# Editing a nanobody against a cell wall hydrolase

The target is a cell wall hydrolase, possibly a single domain of the full protein. The site considered here consists mostly of loops, with parts of helices and a strand.

Target sequence: MLDQALLCLATTIYMESAHEPREAQIAVGYVLMRRAEFEHKNVCNEMKRPAQFSWYGLVKPPSVIRQEYKNIAYRVLHRLEVDYSYGATHFHDTTIKKPRSWIGLQPVVKWSNLIFYKQGGSKYARNP

Starting nanobody: QVKLEESGGGSVQAGGSLRLSCAASGHISRISVMGWFRQVPGKEREGVARIKTGKDATWYADSVRDRFTISQDNAKNTVYLQMNSLKLEDTAIYYCTLISLRPMGSGTTYEVWGQGTQVTVSS

Folding the sequences together gives this model.
């Protein structure tokens, strides 16, 4: 279970944020962990939820994830890094516009090519 | 807004090889998947191969696995399909596709299709 969560987290960090700065990679990891409610048993299921991550269901990730992403995943999984997403639950690449379904989300931080968002204090559904 | 320009089709004898190219222009999302579908007249389009832009993550239909290789040149926003050991059943119109997904379950897939290029494999 821990090894599975580590692999799922590392895979997501790679697929969403490879070639981005370390802060962005850590932030992506915390978004997934937050959506998994920081329960290790939920990480892989959250990664696999339909249409949650752009690559899932369309391509297969590499069978071996490079150690650098596993190291970041380990530190995020155990909360050993600053949460560079600052509580974000959503992010998108700067090459697209904020989705309309995210109307209640406020930008929190931008790390390179990724913009991170969280609820602006209203009670909205956990995932639109 | 995004346009796809396909090239490289043509006729070849069975066992031969062809290389398709697809160049994308316009506003291209970094959360895109590019690839090919193919269609034999009178049948439904079927996926052939896909690649996540900027990553080494791919997908292949079982019918082409180990014979076709998809690759990319991100500087040119171009993907390539190397088709080896071609068979009669590979004859089809091949369509380049780009799928732009909104992240984090926000919904709509935006799909762009090329005009198609004929691949004909003969005995």

Structures and effects on binding all come from a predictive model, so they are plausible estimates rather than measurements. The starting nanobody has no reliable pose on the target. Each round edits the running best and is compared with it.

## Round 1: R30K/A57M/W59S

The binder's R30 lies in CDR1, and A57 and W59 in CDR2, with no contacts that can be assigned. What does R30K/A57M/W59S do?

Predicted affinity is lower, and the start remains the running best. The pose is still uncertain, so contacts cannot explain the loss.

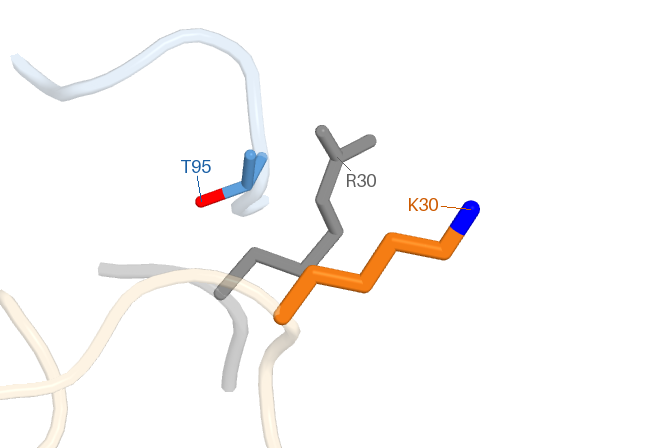
R30K near target T95, with the old binder laid onto the new pose, the old side chain gray, the new one orange and target residues blue. Each close-up shows one of several predicted models, with close polar atoms joined by dashes; the text counts only contacts that most of the models share.

## Round 2: R30G/W59F

R30G removes a charged side chain and W59F shrinks an aromatic one, again with no established partners. How does this pair fare?

It scores below the start and is dropped. No dependable pose emerges to suggest why.

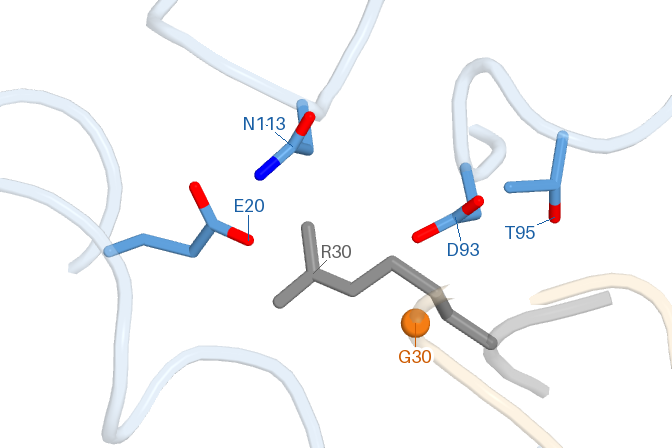
R30G with target E20, D93, T95 and N113.

## Round 3: I31R/S32V/K55H

The binder's I31 and S32 in CDR1 and K55 in CDR2 also lack trustworthy contacts. What follows from I31R/S32V/K55H?

The design is predicted to bind better and becomes the running best. R31 forms a salt bridge with target E16, hydrogen-bonds to its backbone and rests against target D93. H55 meets target Y14, while V32 has no consistent partner. Charge pairing and ring packing probably help define the pose, though no edit is tested alone.

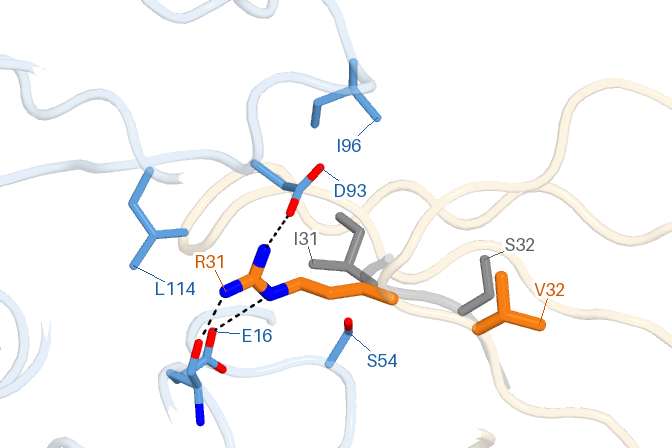
I31R/S32V with target E16, S54, D93 and I96.

## Round 4: W59I/L101Y/S106F

The binder's W59 grazes target L58 and V59. In CDR3, L101 lies against target S54 and W55, and S106 brushes target A51. How does W59I/L101Y/S106F compare?

Predicted affinity is far lower, and the edits are discarded. The pose becomes unreliable again, perhaps because the new rings crowd CDR3, although W59I could also contribute.

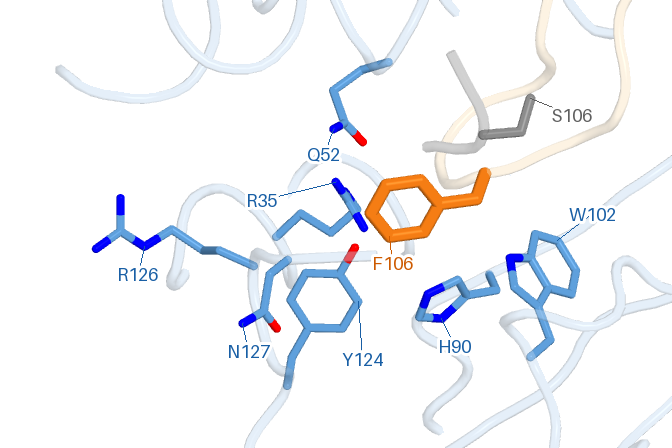
S106F with target R35, Q52, H90 and W102.

## Round 5: S106T

S106T adds a methyl group to the serine that skims target A51. Does so small an edit matter?

It is expected to enhance affinity and is kept. T106 sits against target P99, plausibly a good nonpolar partner for the methyl. The binder's K52 gains contact with target W55, and M104 a backbone hydrogen bond to target W102, while G105 loses its bond to the backbone of target Q52.

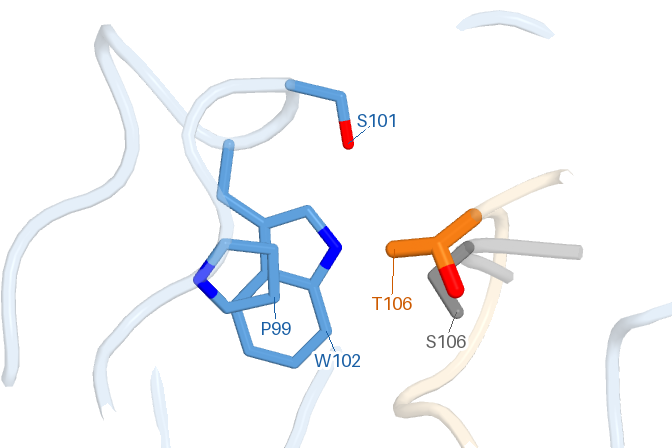
S106T with target P99, S101 and W102.

## Round 6: K52M/R102G

In CDR2, K52 hydrogen-bonds to the backbone of target M15 and touches target W55 and V59. In CDR3, R102 just reaches target S54. What does removing both charges with K52M/R102G do?

The calculation favors the pair, and both edits carry forward. M52 retains contact with target V59, and G102's backbone bonds to target S54. The binder's R30 gains a salt bridge with target E20, although CDR1 loses some hydrogen bonding. Glycine may let CDR3 settle more comfortably, but this round cannot separate the edits.

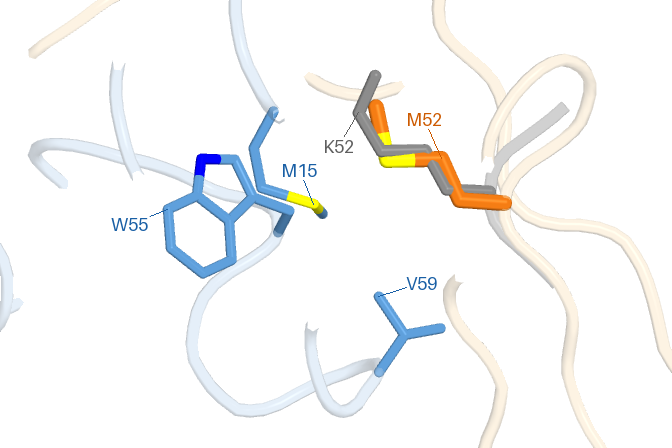
K52M with target M15, W55 and V59.

## Round 7: A57N

The binder's A57 nestles against target M15 and V59. How does the larger, polar side chain of A57N fare?

It scores far below the running best, so alanine stays. N57 keeps those contacts and adds hydrogen bonds to target Y14 and the backbone of target K60. However, the binder's H55 loses its hold on target M15, and D56 its bond to target Y14. The new bonds seem to come at the price of displacing neighbors.

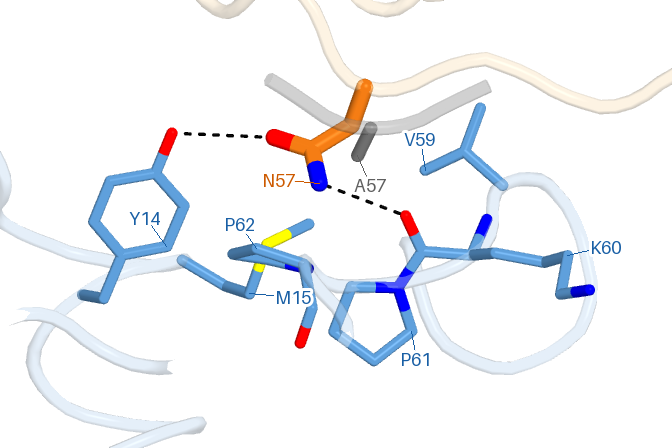
A57N with target Y14, M15, V59 and K60.

## Round 8: T109L

T109 in CDR3 makes no lasting contact with the target. Does T109L change anything?

Predicted affinity is higher, and the edit joins the running best. L109 reaches target I96, a hydrophobic pairing that apparently outweighs the lost contact between the binder's M104 and target V31.

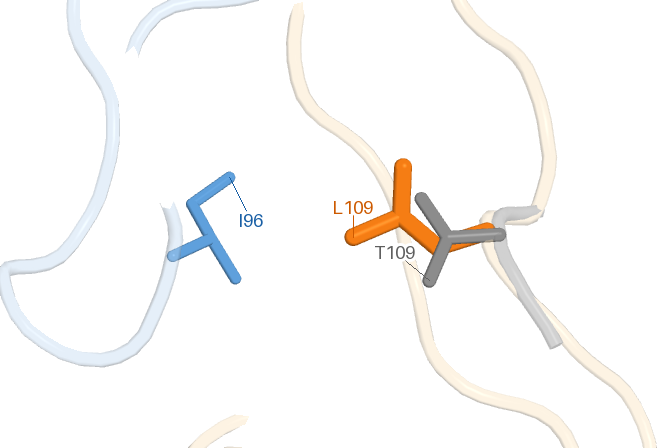
T109L with target I96.

## Round 9: G102R

The binder's G102 bonds to target S54 through its backbone. What happens when G102R restores the original arginine?

The reversal is predicted to bind worse, so glycine remains. R102 keeps the bond, but L109 loses target I96. This suggests that glycine's value lies in its size or flexibility rather than in that bond alone.

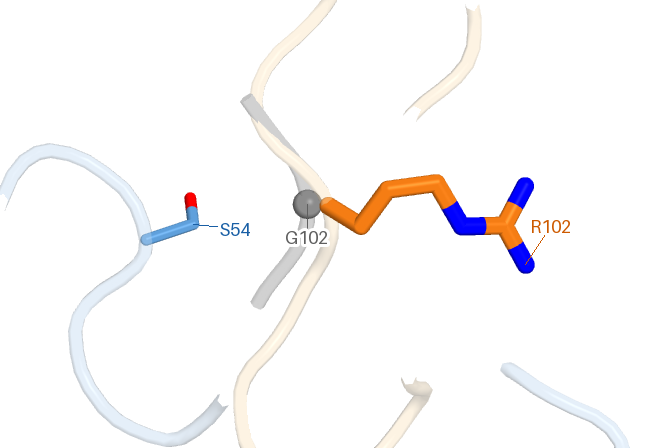
G102R with target S54.

## Round 10: L101I

The binder's L101 leans on target S54 and W55. What is the effect of swapping in its isomer with L101I?

The calculation strongly disfavors it, and leucine is retained. I101 touches the same residues, and M104 regains target V31, so the contacts do not explain the drop. Branching nearer the backbone may strain the loop.

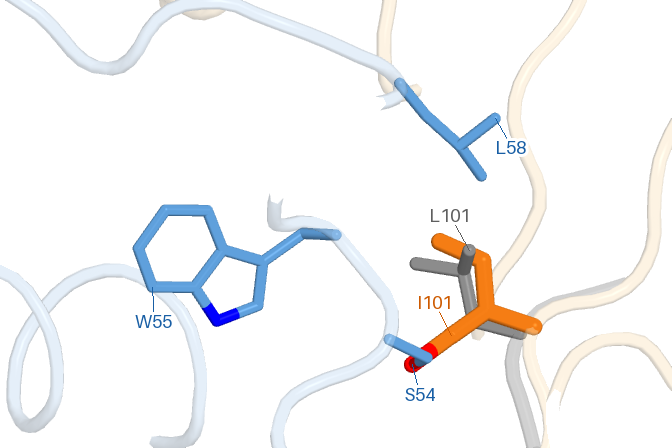
L101I with target S54, W55 and L58.

## Round 11: T58M/L101Y/G105K

Through their backbones, T58 in CDR2 bonds to target K60, and G105 in CDR3 to target A51 and Q52. L101 contacts target S54 and W55. Where does T58M/L101Y/G105K land?

It scores far below the running best and is rejected. M58 keeps its bond, Y101 trades target W55 for L58, and K105 lies near target R35 and R49. Repulsion between positive charges is a likely cost, though the tyrosine may share the blame.

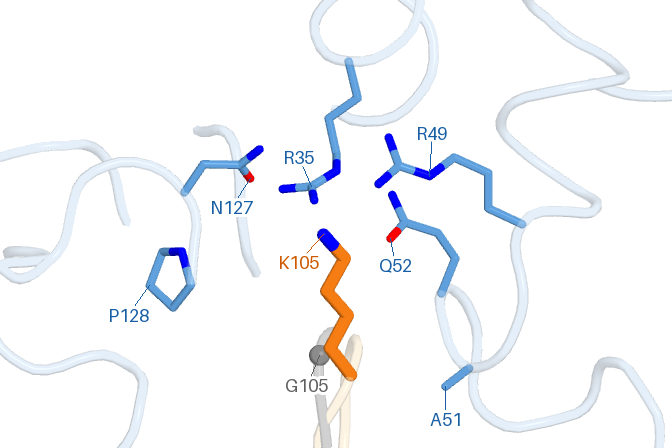
G105K with target R35, R49, A51 and Q52.

## Round 12: G107V

G107 in CDR3 lightly touches target A51 and S54. What does adding a side chain with G107V do?

It is expected to reduce affinity greatly and is not kept. V107 makes the same faint contacts, while the binder's framework R65 approaches the like-charged target K60. These contacts explain little; the loop may need a backbone shape that glycine adopts more easily.

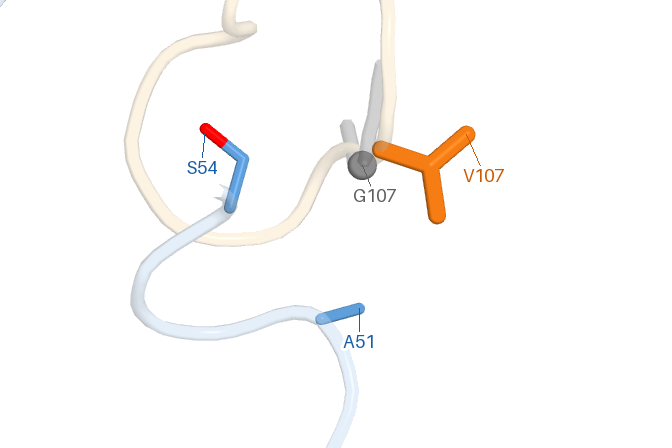
G107V with target A51 and S54.

## Round 13: T58G/L101M/G107I

The binder's T58 bonds to target K60, L101 meets target S54 and W55, and G107 grazes target A51 and S54. How does T58G/L101M/G107I perform?

Predicted affinity is much lower, leaving the running best unchanged. G58 and M101 preserve their contacts, but I107 has no stable partner. The binder's P103 loses target H92 and T106 loses target P99, suggesting that CDR3 shifts.

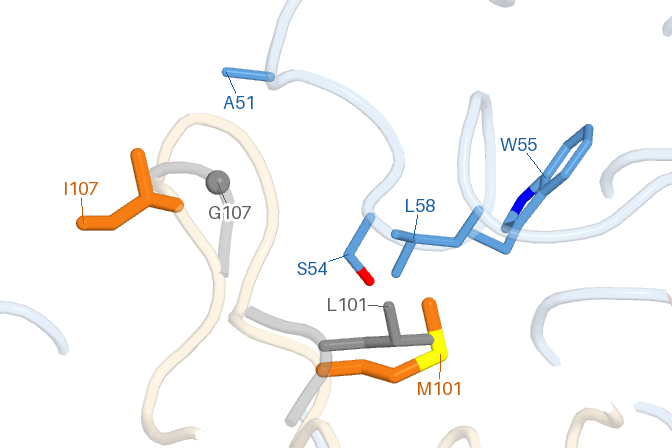
L101M/G107I with target A51, S54, W55 and L58.

## Round 14: T108V/Y110T

In CDR3, T108 brushes target L58 and Y110 has no regular contact. What comes of T108V/Y110T?

Predicted affinity is about the same, and the running best stands. V108 skims target S54 and L58, T110 stays unengaged, and T106 gains a backbone bond to target A51. Both edited positions appear peripheral.

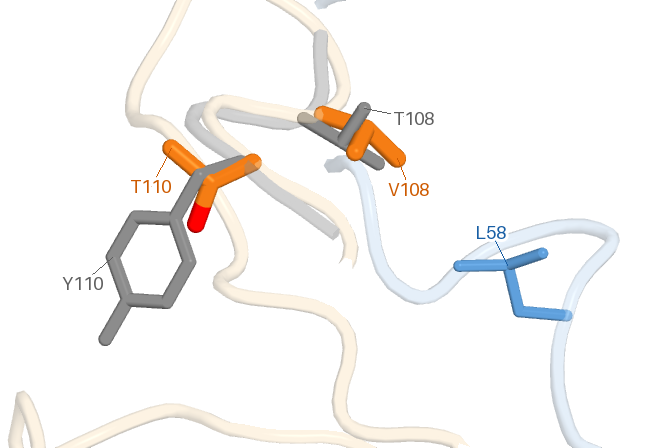
T108V/Y110T with target L58.

## Round 15: R30S/D56P/G102L

The binder's R30 lies along target D93, T95 and N113. D56 bonds to target Y14 and touches target P62, while G102 bonds to target S54. What does R30S/D56P/G102L bring?

The design is predicted to bind far worse and is set aside. S30 disengages, P56 only grazes target Y14, and L102 exchanges its bond for contact with target I96 and P99. Serine's short reach and proline's missing backbone NH could both contribute, as could losing glycine.

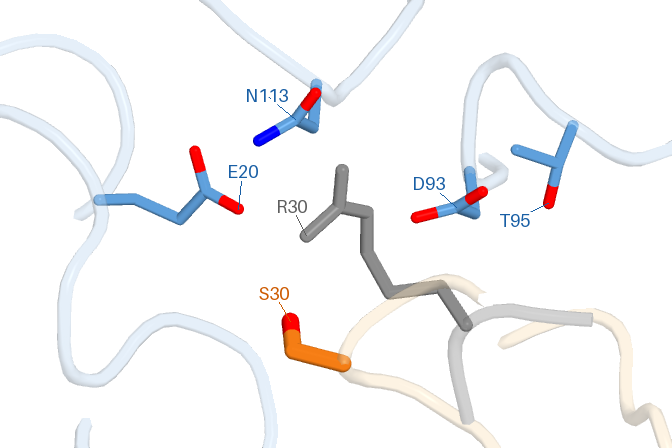
R30S with target E20, D93, T95 and N113.

## Round 16: T58K/M104R/G107A

M104 in CDR3 fits against target R35, Q52, H90 and F91 and bonds to target W102. T58 bonds to target K60, and G107 skims target A51 and S54. How does T58K/M104R/G107A compare?

It is heavily disfavored by the calculation and dropped. K58 keeps its bond and A107 loses contact. R104 hydrogen-bonds to target Q52 and T89, but gives up target F91 and W102 and brings positive charge beside target R35. That site probably suits a neutral side chain, though M104R is not isolated.

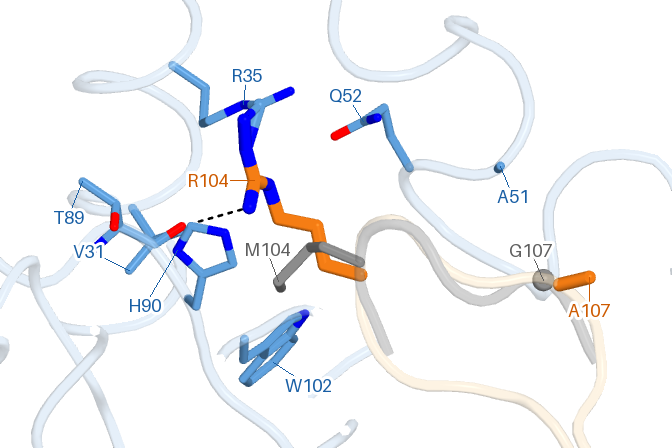
M104R/G107A with target R35, A51, Q52, T89, H90 and W102.

## Round 17: G102A/T106D

The binder's G102 bonds to target S54, and T106 rests on target P99. What is expected of G102A/T106D?

Predicted affinity is lower, so neither edit stays. A102 keeps the bond, but D106 only brushes target A51 and P99. M104 loses its bond to target W102, and L109 loses target I96. Aspartate may suit the proline surface poorly, or alanine may restrict the loop.

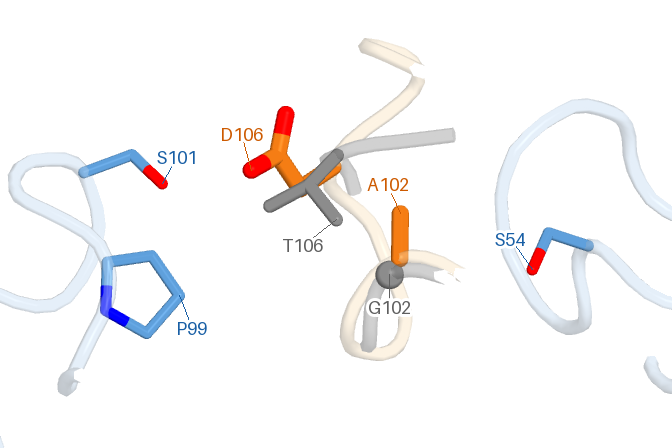
G102A/T106D with target S54, P99 and S101.

## Round 18: S29P/T53L/T108V

S29 in CDR1 grazes target T95 and I96, T53 in CDR2 has no persistent partner, and T108 skims target L58. What does S29P/T53L/T108V do?

It scores above the running best and replaces it. P29 and V108 touch the target only lightly, and L53 stays unengaged. T106 gains a backbone bond to target A51, but does so in round 14 without a net benefit, so contacts leave the gain unexplained. Proline might stiffen CDR1.

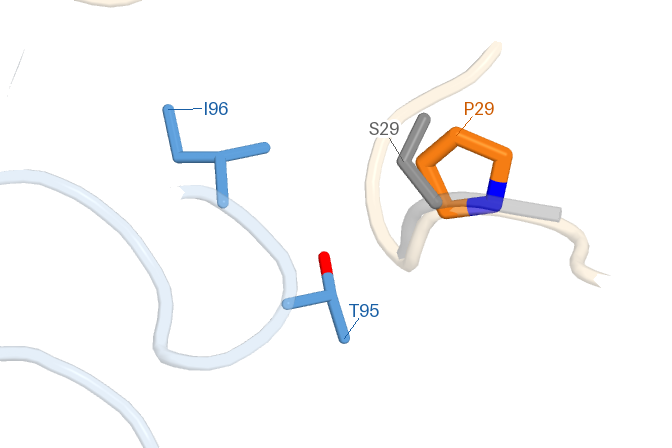
S29P with target T95 and I96.

## What the predictions favor

The overall best design carries S29P/I31R/S32V/K52M/T53L/K55H/R102G/S106T/T108V/T109L. It has a confidently modelled interface and is predicted to bind far better than the start.

Final sequence: QVKLEESGGGSVQAGGSLRLSCAASGHIPRRVVMGWFRQVPGKEREGVARIMLGHDATWYADSVRDRFTISQDNAKNTVYLQMNSLKLEDTAIYYCTLISLGPMGTGVLYEVWGQGTQVTVSS

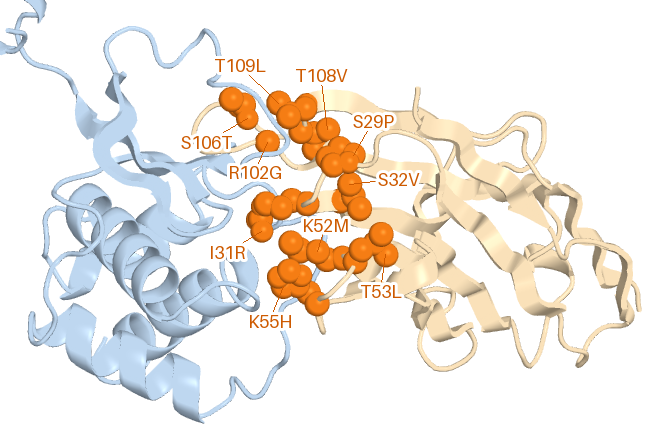
The final complex, with the target pale blue, the binder pale orange and side chains that differ from the start as orange spheres.

In CDR1, the predictions favor arginines at 30 and 31, facing the target's acidic E16, E20 and D93. In CDR2, they favor H55 and a small A57 against target Y14, M15 and V59, supported by backbone bonds from D56 and T58.

In CDR3, the preferred side chains are uncharged and closely fitted: L101 on target W55, P103 on target H92 and W102, M104 on target H90 and F91, T106 on target P99, and L109 on target I96. Glycine is favored at binder positions 102 and 107 and, less certainly, 105.

The calculations argue against positive charge near target R35, bulk at those glycines, even conservative replacement of the binder's L101, and new hydrogen bonds that cost neighboring residues their contacts.